# A nanobody against a bacteriocin immunity protein

The nanobody covers two helical stretches and a neighbouring loop on a bacteriocin immunity protein from Companilactobacillus, a surface mixing hydrophobic side chains with arginines. All structures and binding outcomes here are computed, not measured.

Target, possibly a single domain: MKYNKETADKILKLTNECLDDPEISSDEKLNSLLGELNQKVKYQKRFKNSTGLRKQVGKYVRKHGFQMPQKLSDLLEALSEANANSGSKRNWLSGFQN

Starting nanobody: QVQLVESGGGLVQAGGSLRLSCAASGNTDGIEGAGWYRQTPGSQRELVATIENVFGKKAGNTNYVDSVKGRFTISGDNAKNTVYLQMSSLKPEDTAVYYCNLFSESDSDYGIKVYWGQGTQVTVSS

Co-folded model of the target and the binder:
């Protein structure tokens, strides 16, 4: 299912912030997937490889002492929200503490 | 969701030992690793030790910063949902606030989380 314009714009903004961050973009495999994400959202308004991106982010976190940059965390949250919105995301999710 | 509480800090003389504890509460399913970090005022938080698969059936890989190798040991206790840092041969240079974190990963959409504790002070006097 395609993202609406507002959702796609938010994901693109966050993706580009990650691509512009040397701490994140120096990881070759993650940078390649973020580039794919950028192109798919920009031209197709959807991204199908959620499992692949999640796994590469997991590998990134393990390599960096179990730490995750806030920009990357924000991107993952936006992607999670975008997928939930296609399934009528419930308001109780916004009230959860992480 | 997971909350972390560090404990076991305090004042100790050089050459002494302390065991730090990091107790996790809440849903610990999906926890894949843990770490200990330390920070002095005016400096960035420094990685001290990490352990993969901290609450799993088999112990995973550990990693230590060079300055603590042979003196500190990171471990986990699955039954207590607790991560430990056993510190021995303590030096004044080990004085810092010590923080633990947990890394979780799930099969849900983008289910990656990092949780941090509030810190515990360790002071090593000469």
């Amino acid at each position: 299912m395609k993202y609406n314009k507002e959702t796609a714009d938010k994901i693109l903004k966050l993706t580009n912030e990650c691509l512009d961050d040397p701490e994140i973009s120096s990881d070759e495999k993650l940078n390649s997937l973020l580039g794919e994400l950028n192109q798919k959202v920009k031209y197709q308004k959807r991204f199908k490889n959620s499992t692949g991106l999640r796994k590469q982010v997991g590998k990134y976190v393990r390599k960096h002492g179990f730490q995750m940059p806030q920009k990357l965390s924000d991107l993952l949250e936006a992607l999670s929200e975008a997928n939930a919105n296609s399934g009528s995301k419930r308001n109780w999710l916004s009230g959860f503490q992480n | 969701q997971v909350q972390l509480v560090e404990s076991g800090g305090g004042l100790v003389q050089a050459g002494g030992s302390l065991r730090l504890s990091c107790a996790a509460s809440g849903n610990t399913d999906g926890i894949e690793g843990a770490g200990w970090y330390r920070q002095t005022p005016g400096s960035q938080r420094e990685l001290v030790a990490t352990i993969e698969n901290v609450f799993g059936k088999k112990a995973g890989n550990t990693n230590y910063v060079d300055s603590v190798k042979g003196r500190f040991t990171i471990s986990g206790d699955n039954a207590k949902n607790t991560v430990y840092l056993q510190m021995s041969s303590l030096k004044p240079e080990d004085t810092a606030v010590y923080y633990c974190n947990l890394f979780s990963e799930s099969d849900s959409d983008y289910g990656i989380k990092v949780y941090w504790g509030q810190g515990t002070q360790v002071t090593v006097s000469s």

Numbering is sequential along each chain, not by antibody convention. Mutated residues are the nanobody's, and those they touch are the target's. Each candidate modifies the current lead, initially the starting design.

## CDR3 and the helices

In CDR3, D107 forms a salt bridge with the target's R54, while Y110 rests on S50, L53, L79 and S80. Would you expect D107G/Y110F to destabilise the complex? No, it is predicted to be stabilised, and this becomes the current lead. The bridge goes, as does nanobody D109's hydrogen bond to N83, but F110 adds L76. Phenylalanine may suit this leucine-rich patch, though neither mutation is tested alone.

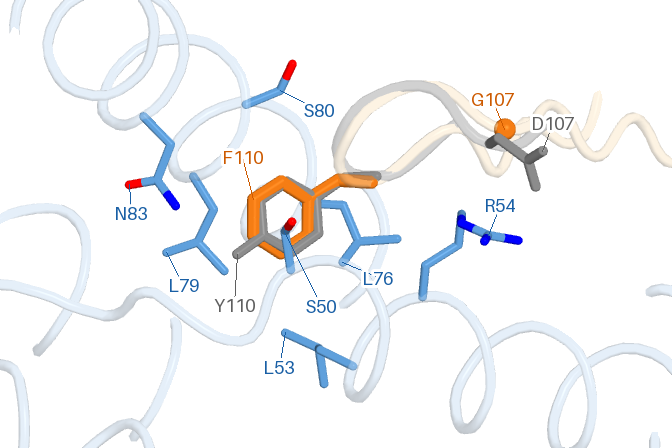
D107G/Y110F near S50, L53, R54, L76 and L79, with old side chains gray, new ones orange and target residues blue. Each close-up shows one of several predicted models, with close polar atoms joined by dashes; only those that persist from model to model count as bonds in the text.

F103 lies against V61, R62 and F66, E105 pairs with R54 and R62, and D109 now hydrogen-bonds to S50. Is F103A/E105D/D109P an upgrade or a downgrade? A large predicted upgrade, and the new lead. A103 keeps only F66, D105 only R54, and P109 grazes S50 and S80. Elsewhere, the nanobody's E52 gains F66 and its V114 gains Q67. Smaller side chains and a stiffening proline may seat the loop better.

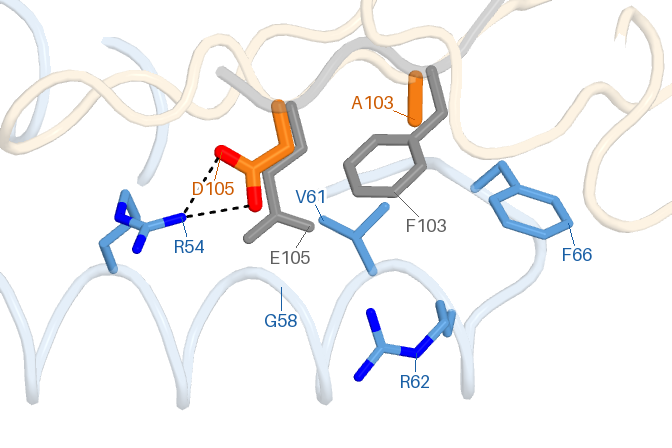
F103A and E105D near R54, V61, R62 and F66.

## Around the target's loop

T50, in CDR2, sits against G65 and F66, while CDR3's L102 and S108 brush F66 and R54 respectively. What is the verdict on T50R/L102R/S108G? Strongly detrimental in the prediction, with no reliable binding arrangement. Two added arginines may be unwelcome on an already positive surface.

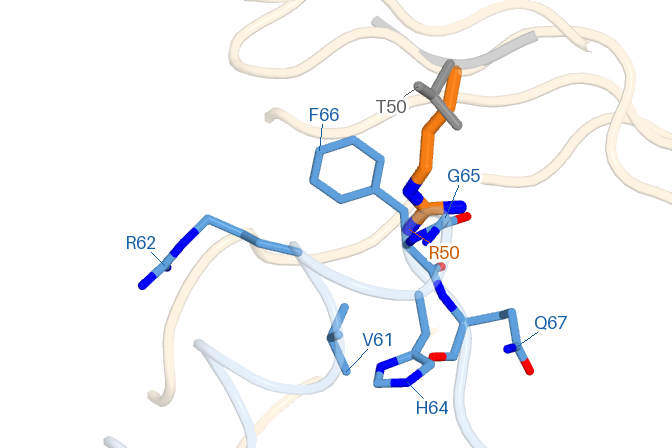
T50R overlaid on the earlier pose, near R62, G65 and F66.

V114, late in CDR3, contacts Q67 and M68. Does V114I enhance affinity? No, predicted affinity is comparable, so valine stays. Isoleucine also reaches V61, but an extra contact need not bring a gain.

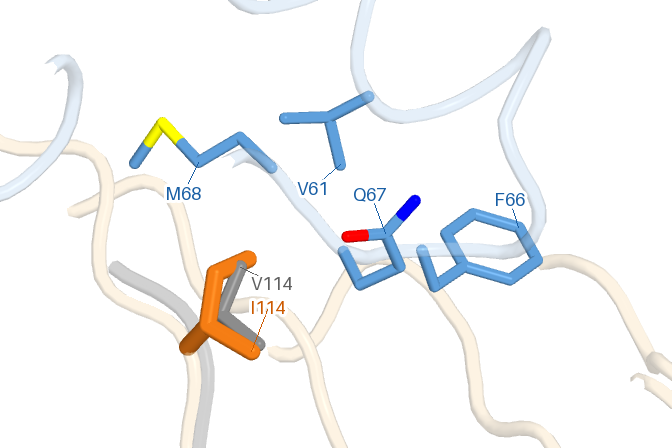
V114I near V61, Q67 and M68.

## The CDR3 tip and its flanks

G107 skims R54, and F110 now nestles among F47, S50, L53, L76, L79, S80 and N83. Would one anticipate weaker binding from G107E/F110Y? Yes, far weaker binding is predicted, and the placement becomes uncertain. The starting design accommodated both an acid and tyrosine here, so the remodelled loop may be less forgiving.

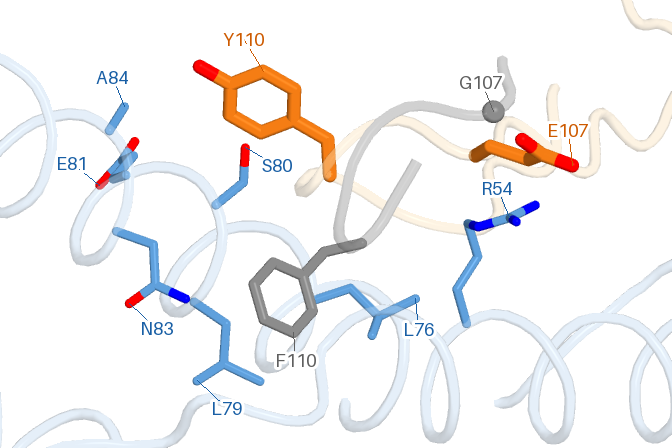
G107E/F110Y overlaid on the earlier pose, near R54, L76 and S80.

A103 touches F66, whereas CDR2's G56 and CDR3's S104 have no lasting target contact. Would you expect G56A/A103F/S104D to destabilise the complex? Yes, severely, according to the model. F103 covers G58, V61, R62 and F66, but the E52–F66 and V114–Q67 contacts vanish. The ring may prop the surfaces apart, although the other mutations, still out of contact, could alter their loops.

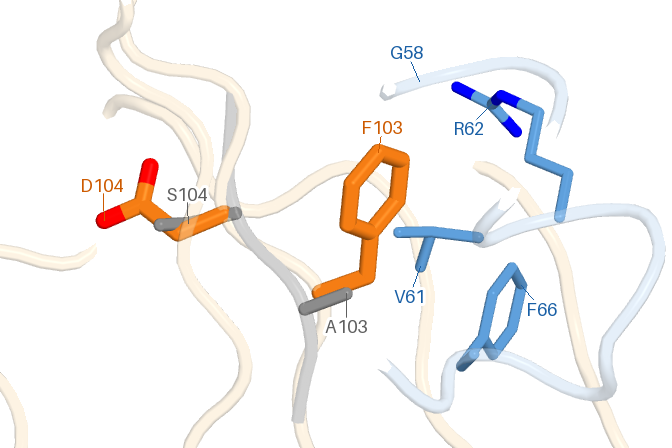
A103F and S104D near G58, V61, R62 and F66.

F110 spans both helical stretches, including L53, L76 and L79. Is F110I an upgrade or a downgrade? A steep predicted downgrade, with no dependable pose. This single mutation suggests that hydrophobicity is insufficient: the site probably needs a broad, flat ring.

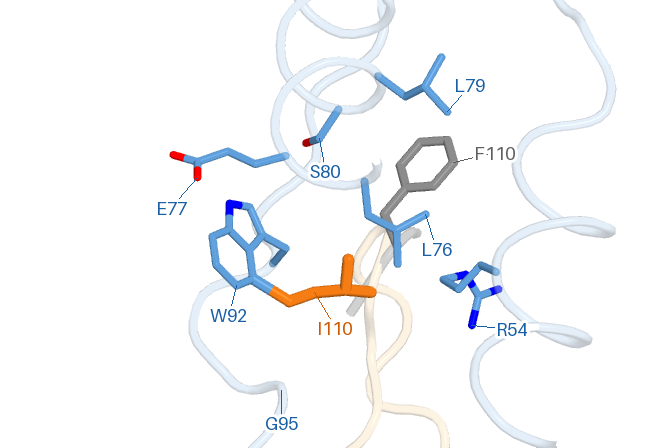
F110I near R54, L76, L79 and S80.

D105 holds the salt bridge to R54. What is the verdict on D105E? It is predicted to be highly detrimental, leaving the complex ill-defined. Charge is unchanged, so length probably matters. Glutamate made this bridge in earlier designs, so the preference appears specific to the present loop.

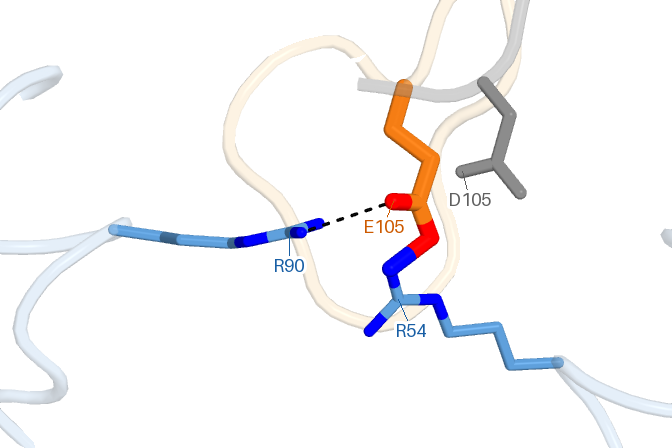
D105E near R54 and R90.

S108 brushes R54, F110 occupies the leucine patch, and I112 lies along R54, V57 and G58. Does S108Q/F110S/I112N enhance affinity? No, predicted affinity falls sharply, and no convincing pose emerges. Making two hydrophobic anchors polar likely removes much of the packing.

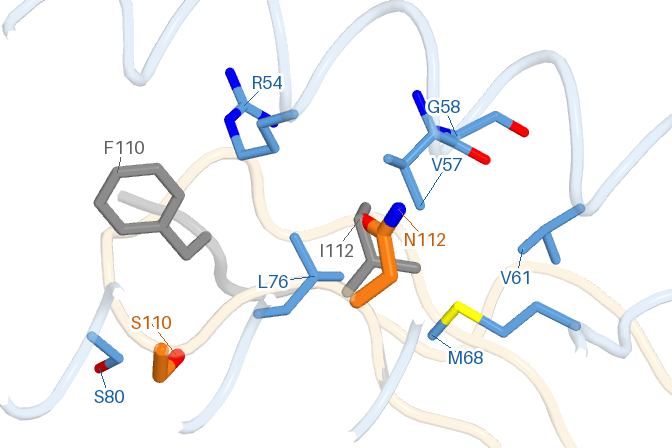
F110S and I112N overlaid on the earlier pose, near V57, M68 and L76.

A103 meets F66, D105 pairs with R54, and G107 grazes that arginine. Would one anticipate weaker binding from A103D/D105S/G107Y? Yes, much weaker binding is expected, with the docking unresolved. The lost salt bridge, a charge beside F66 and tyrosine's bulk could each contribute.

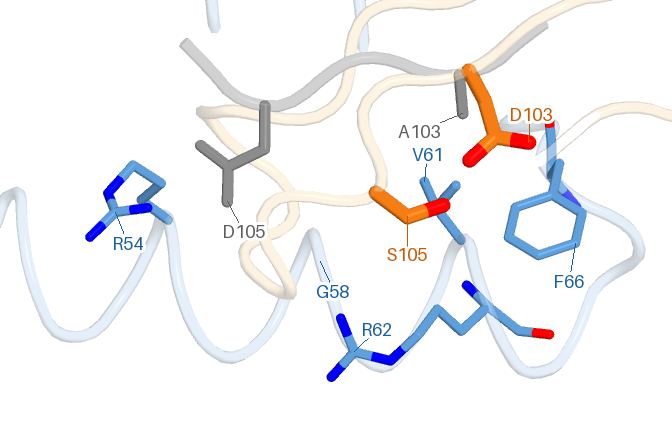
A103D and D105S overlaid on the earlier pose, near R54 and F66.

## CDR1, CDR2 and the target's F66

E32, in CDR1, forms a salt bridge with R62. Would you expect E32L to destabilise the complex? No, the model has it stabilised, making this the current lead. L32 settles against F66, and the nanobody's A103 and I112 both gain V61. Hydrophobic packing here seems worth more than the ion pair, which competes with water.

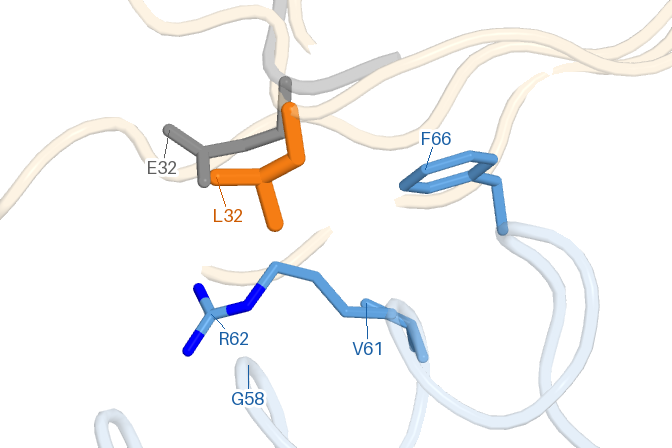
E32L near V61, R62 and F66.

L32 leans on F66, its neighbour G33 just reaches that ring, and S108 skims R54. Is L32S/G33R/S108N an upgrade or a downgrade? A major predicted downgrade, without a trustworthy pose. Serine offers little hydrophobic surface, and arginine may crowd F66 or repel R62.

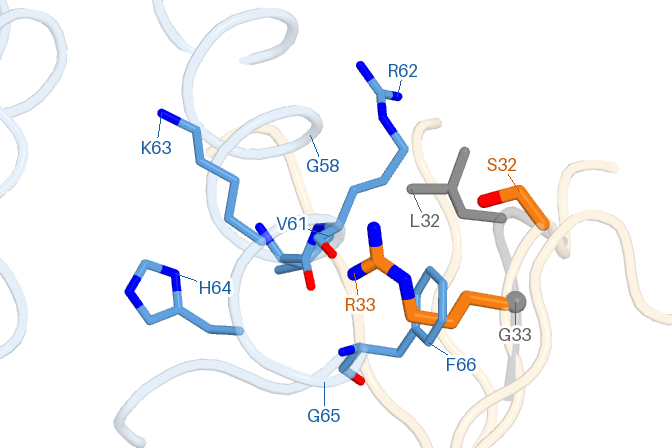
L32S and G33R overlaid on the earlier pose, near R62 and F66.

L32 contacts F66, F110 the leucine patch, and V114 both Q67 and M68. What is the verdict on L32I/F110H/V114E? Very detrimental as modelled, and the nanobody finds no clear seat. The polar histidine and charged glutamate are likelier causes than the conservative isoleucine.

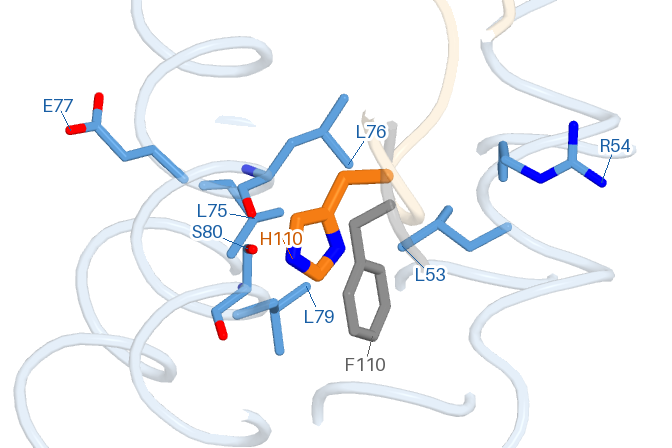
F110H overlaid on the earlier pose, near L53, L76 and L79.

G33 borders F66, T50 covers G65 and F66, and G107 brushes R54. Does G33E/T50D/G107R enhance affinity? No, predicted affinity is greatly diminished. The nanobody docks differently, with E33 and D50 both bridging to R62 and R107 against K55. The new ion pairs apparently cannot replace the former fit.

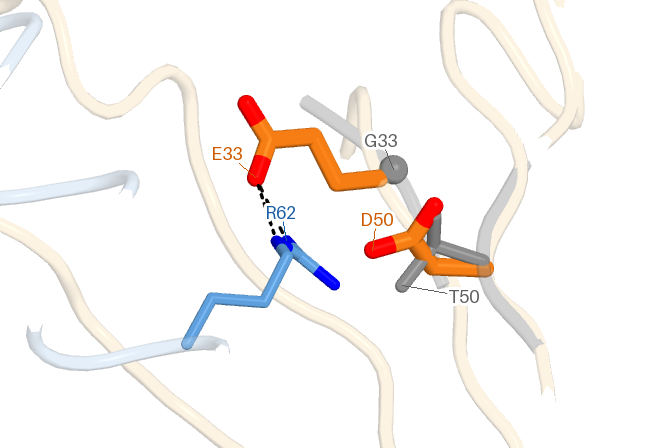
G33E and T50D near R62, with the old binder overlaid on the new pose.

L32 rests on F66, which CDR2's I51 hardly reaches. Would one anticipate weaker binding from L32I/I51T? No, comparable binding is predicted, and the lead stands. I32 contacts R62 and F66, while T51 remains peripheral. Nanobody N101 loses its hydrogen bond to G65's backbone, and the A103–V61 and I112–M68 contacts lapse. Keeping a hydrophobic residue on F66 may be enough.

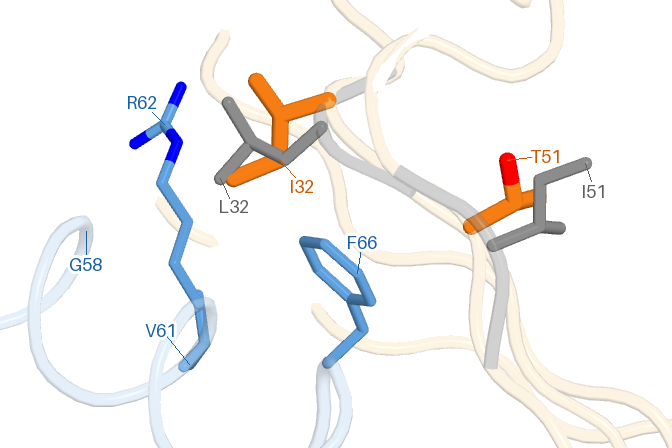
L32I/I51T near V61, R62 and F66.

## CDR3 along V61 and R54

A103 touches V61 and F66, and S108 grazes R54. Would you expect A103Y/S108E to destabilise the complex? Yes, the predicted loss is large. Y103 adds packing and a hydrogen bond to R62, and framework Y37 gains Q67, while E108 stays marginal. However, the L32–F66, N101–G65 and I112–G58 contacts disappear, again suggesting that a ring at 103 displaces its neighbours.

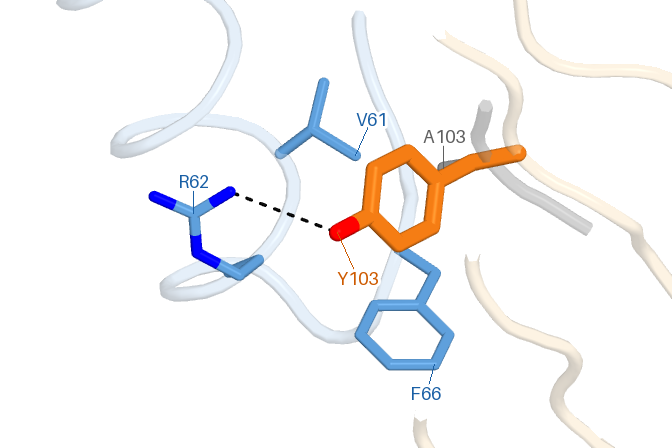
A103Y near V61, R62 and F66.

I51 and L102 scarcely meet F66, and G107 scarcely meets R54. Is I51W/L102F/G107N an upgrade or a downgrade? Neither; it is a predicted sideways move and is not adopted. Both rings remain at the fringe, probably explaining their tolerance. N107 hydrogen-bonds to R54, so glycine is not indispensable there.

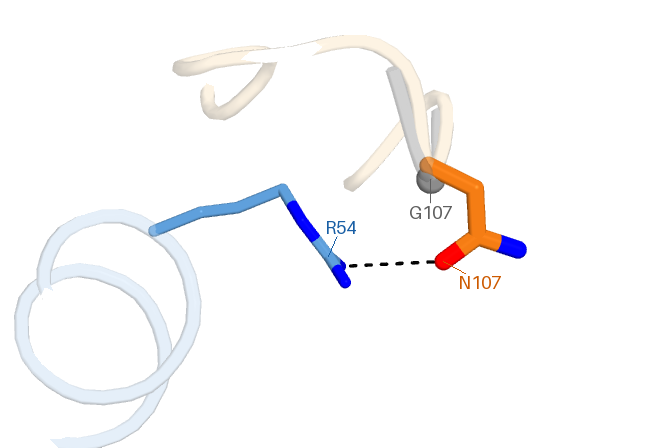
G107N near R54.

A103 contacts V61 and F66, G107 skims R54, and I112 covers R54, V57, G58, V61 and M68. What is the verdict on A103M/G107P/I112V? Strongly detrimental by prediction, with no settled pose. Methionine may crowd, proline may distort the loop and valine may underfill its site, but their effects cannot be separated.

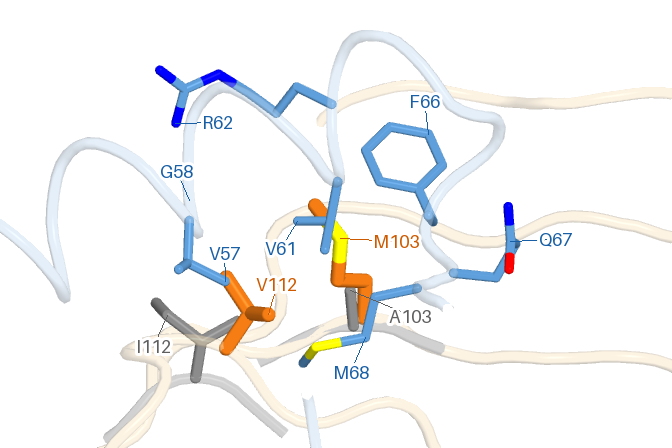
A103M and I112V overlaid on the earlier pose, near V57, V61 and F66.

## What the target wants

The best design carries E32L/F103A/E105D/D107G/D109P/Y110F. It is predicted to bind far better than the start, through a confidently modelled interface.

Final nanobody: QVQLVESGGGLVQAGGSLRLSCAASGNTDGILGAGWYRQTPGSQRELVATIENVFGKKAGNTNYVDSVKGRFTISGDNAKNTVYLQMSSLKPEDTAVYYCNLASDSGSPFGIKVYWGQGTQVTVSS

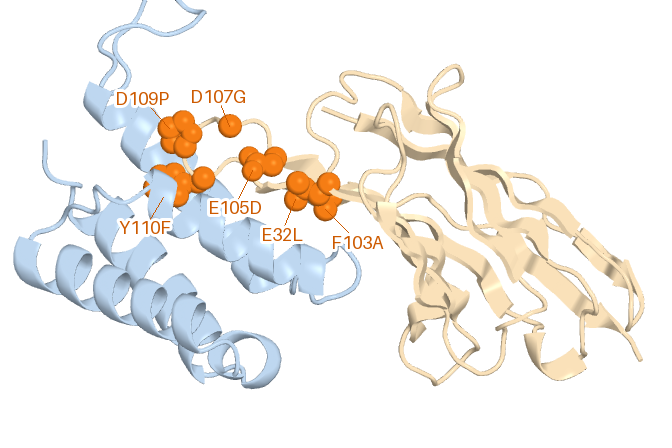
The final complex, target pale blue and binder pale orange, with side chains that differ from the start as orange spheres.

The predictions favor phenylalanine at nanobody position 110 for the target's leucine patch, a short acid at 105 for R54, and leucine or isoleucine at 32 for F66. Isoleucine at 112 and valine or isoleucine at 114 continue the hydrophobic contact across V57, V61 and M68. T50, E52 and A103 gather around F66, Y37 and N101 hydrogen-bond to the target loop's backbone, and W116 rests on Q67.

They disfavor isoleucine at 110 and glutamate at 105 in the finished loop. With less certainty, because these came in combinations, they argue against bulk at 103, polar replacements for the hydrophobic anchors, and new charges at 33 or 50. On this surface, a close fit appears to matter more than additional salt bridges.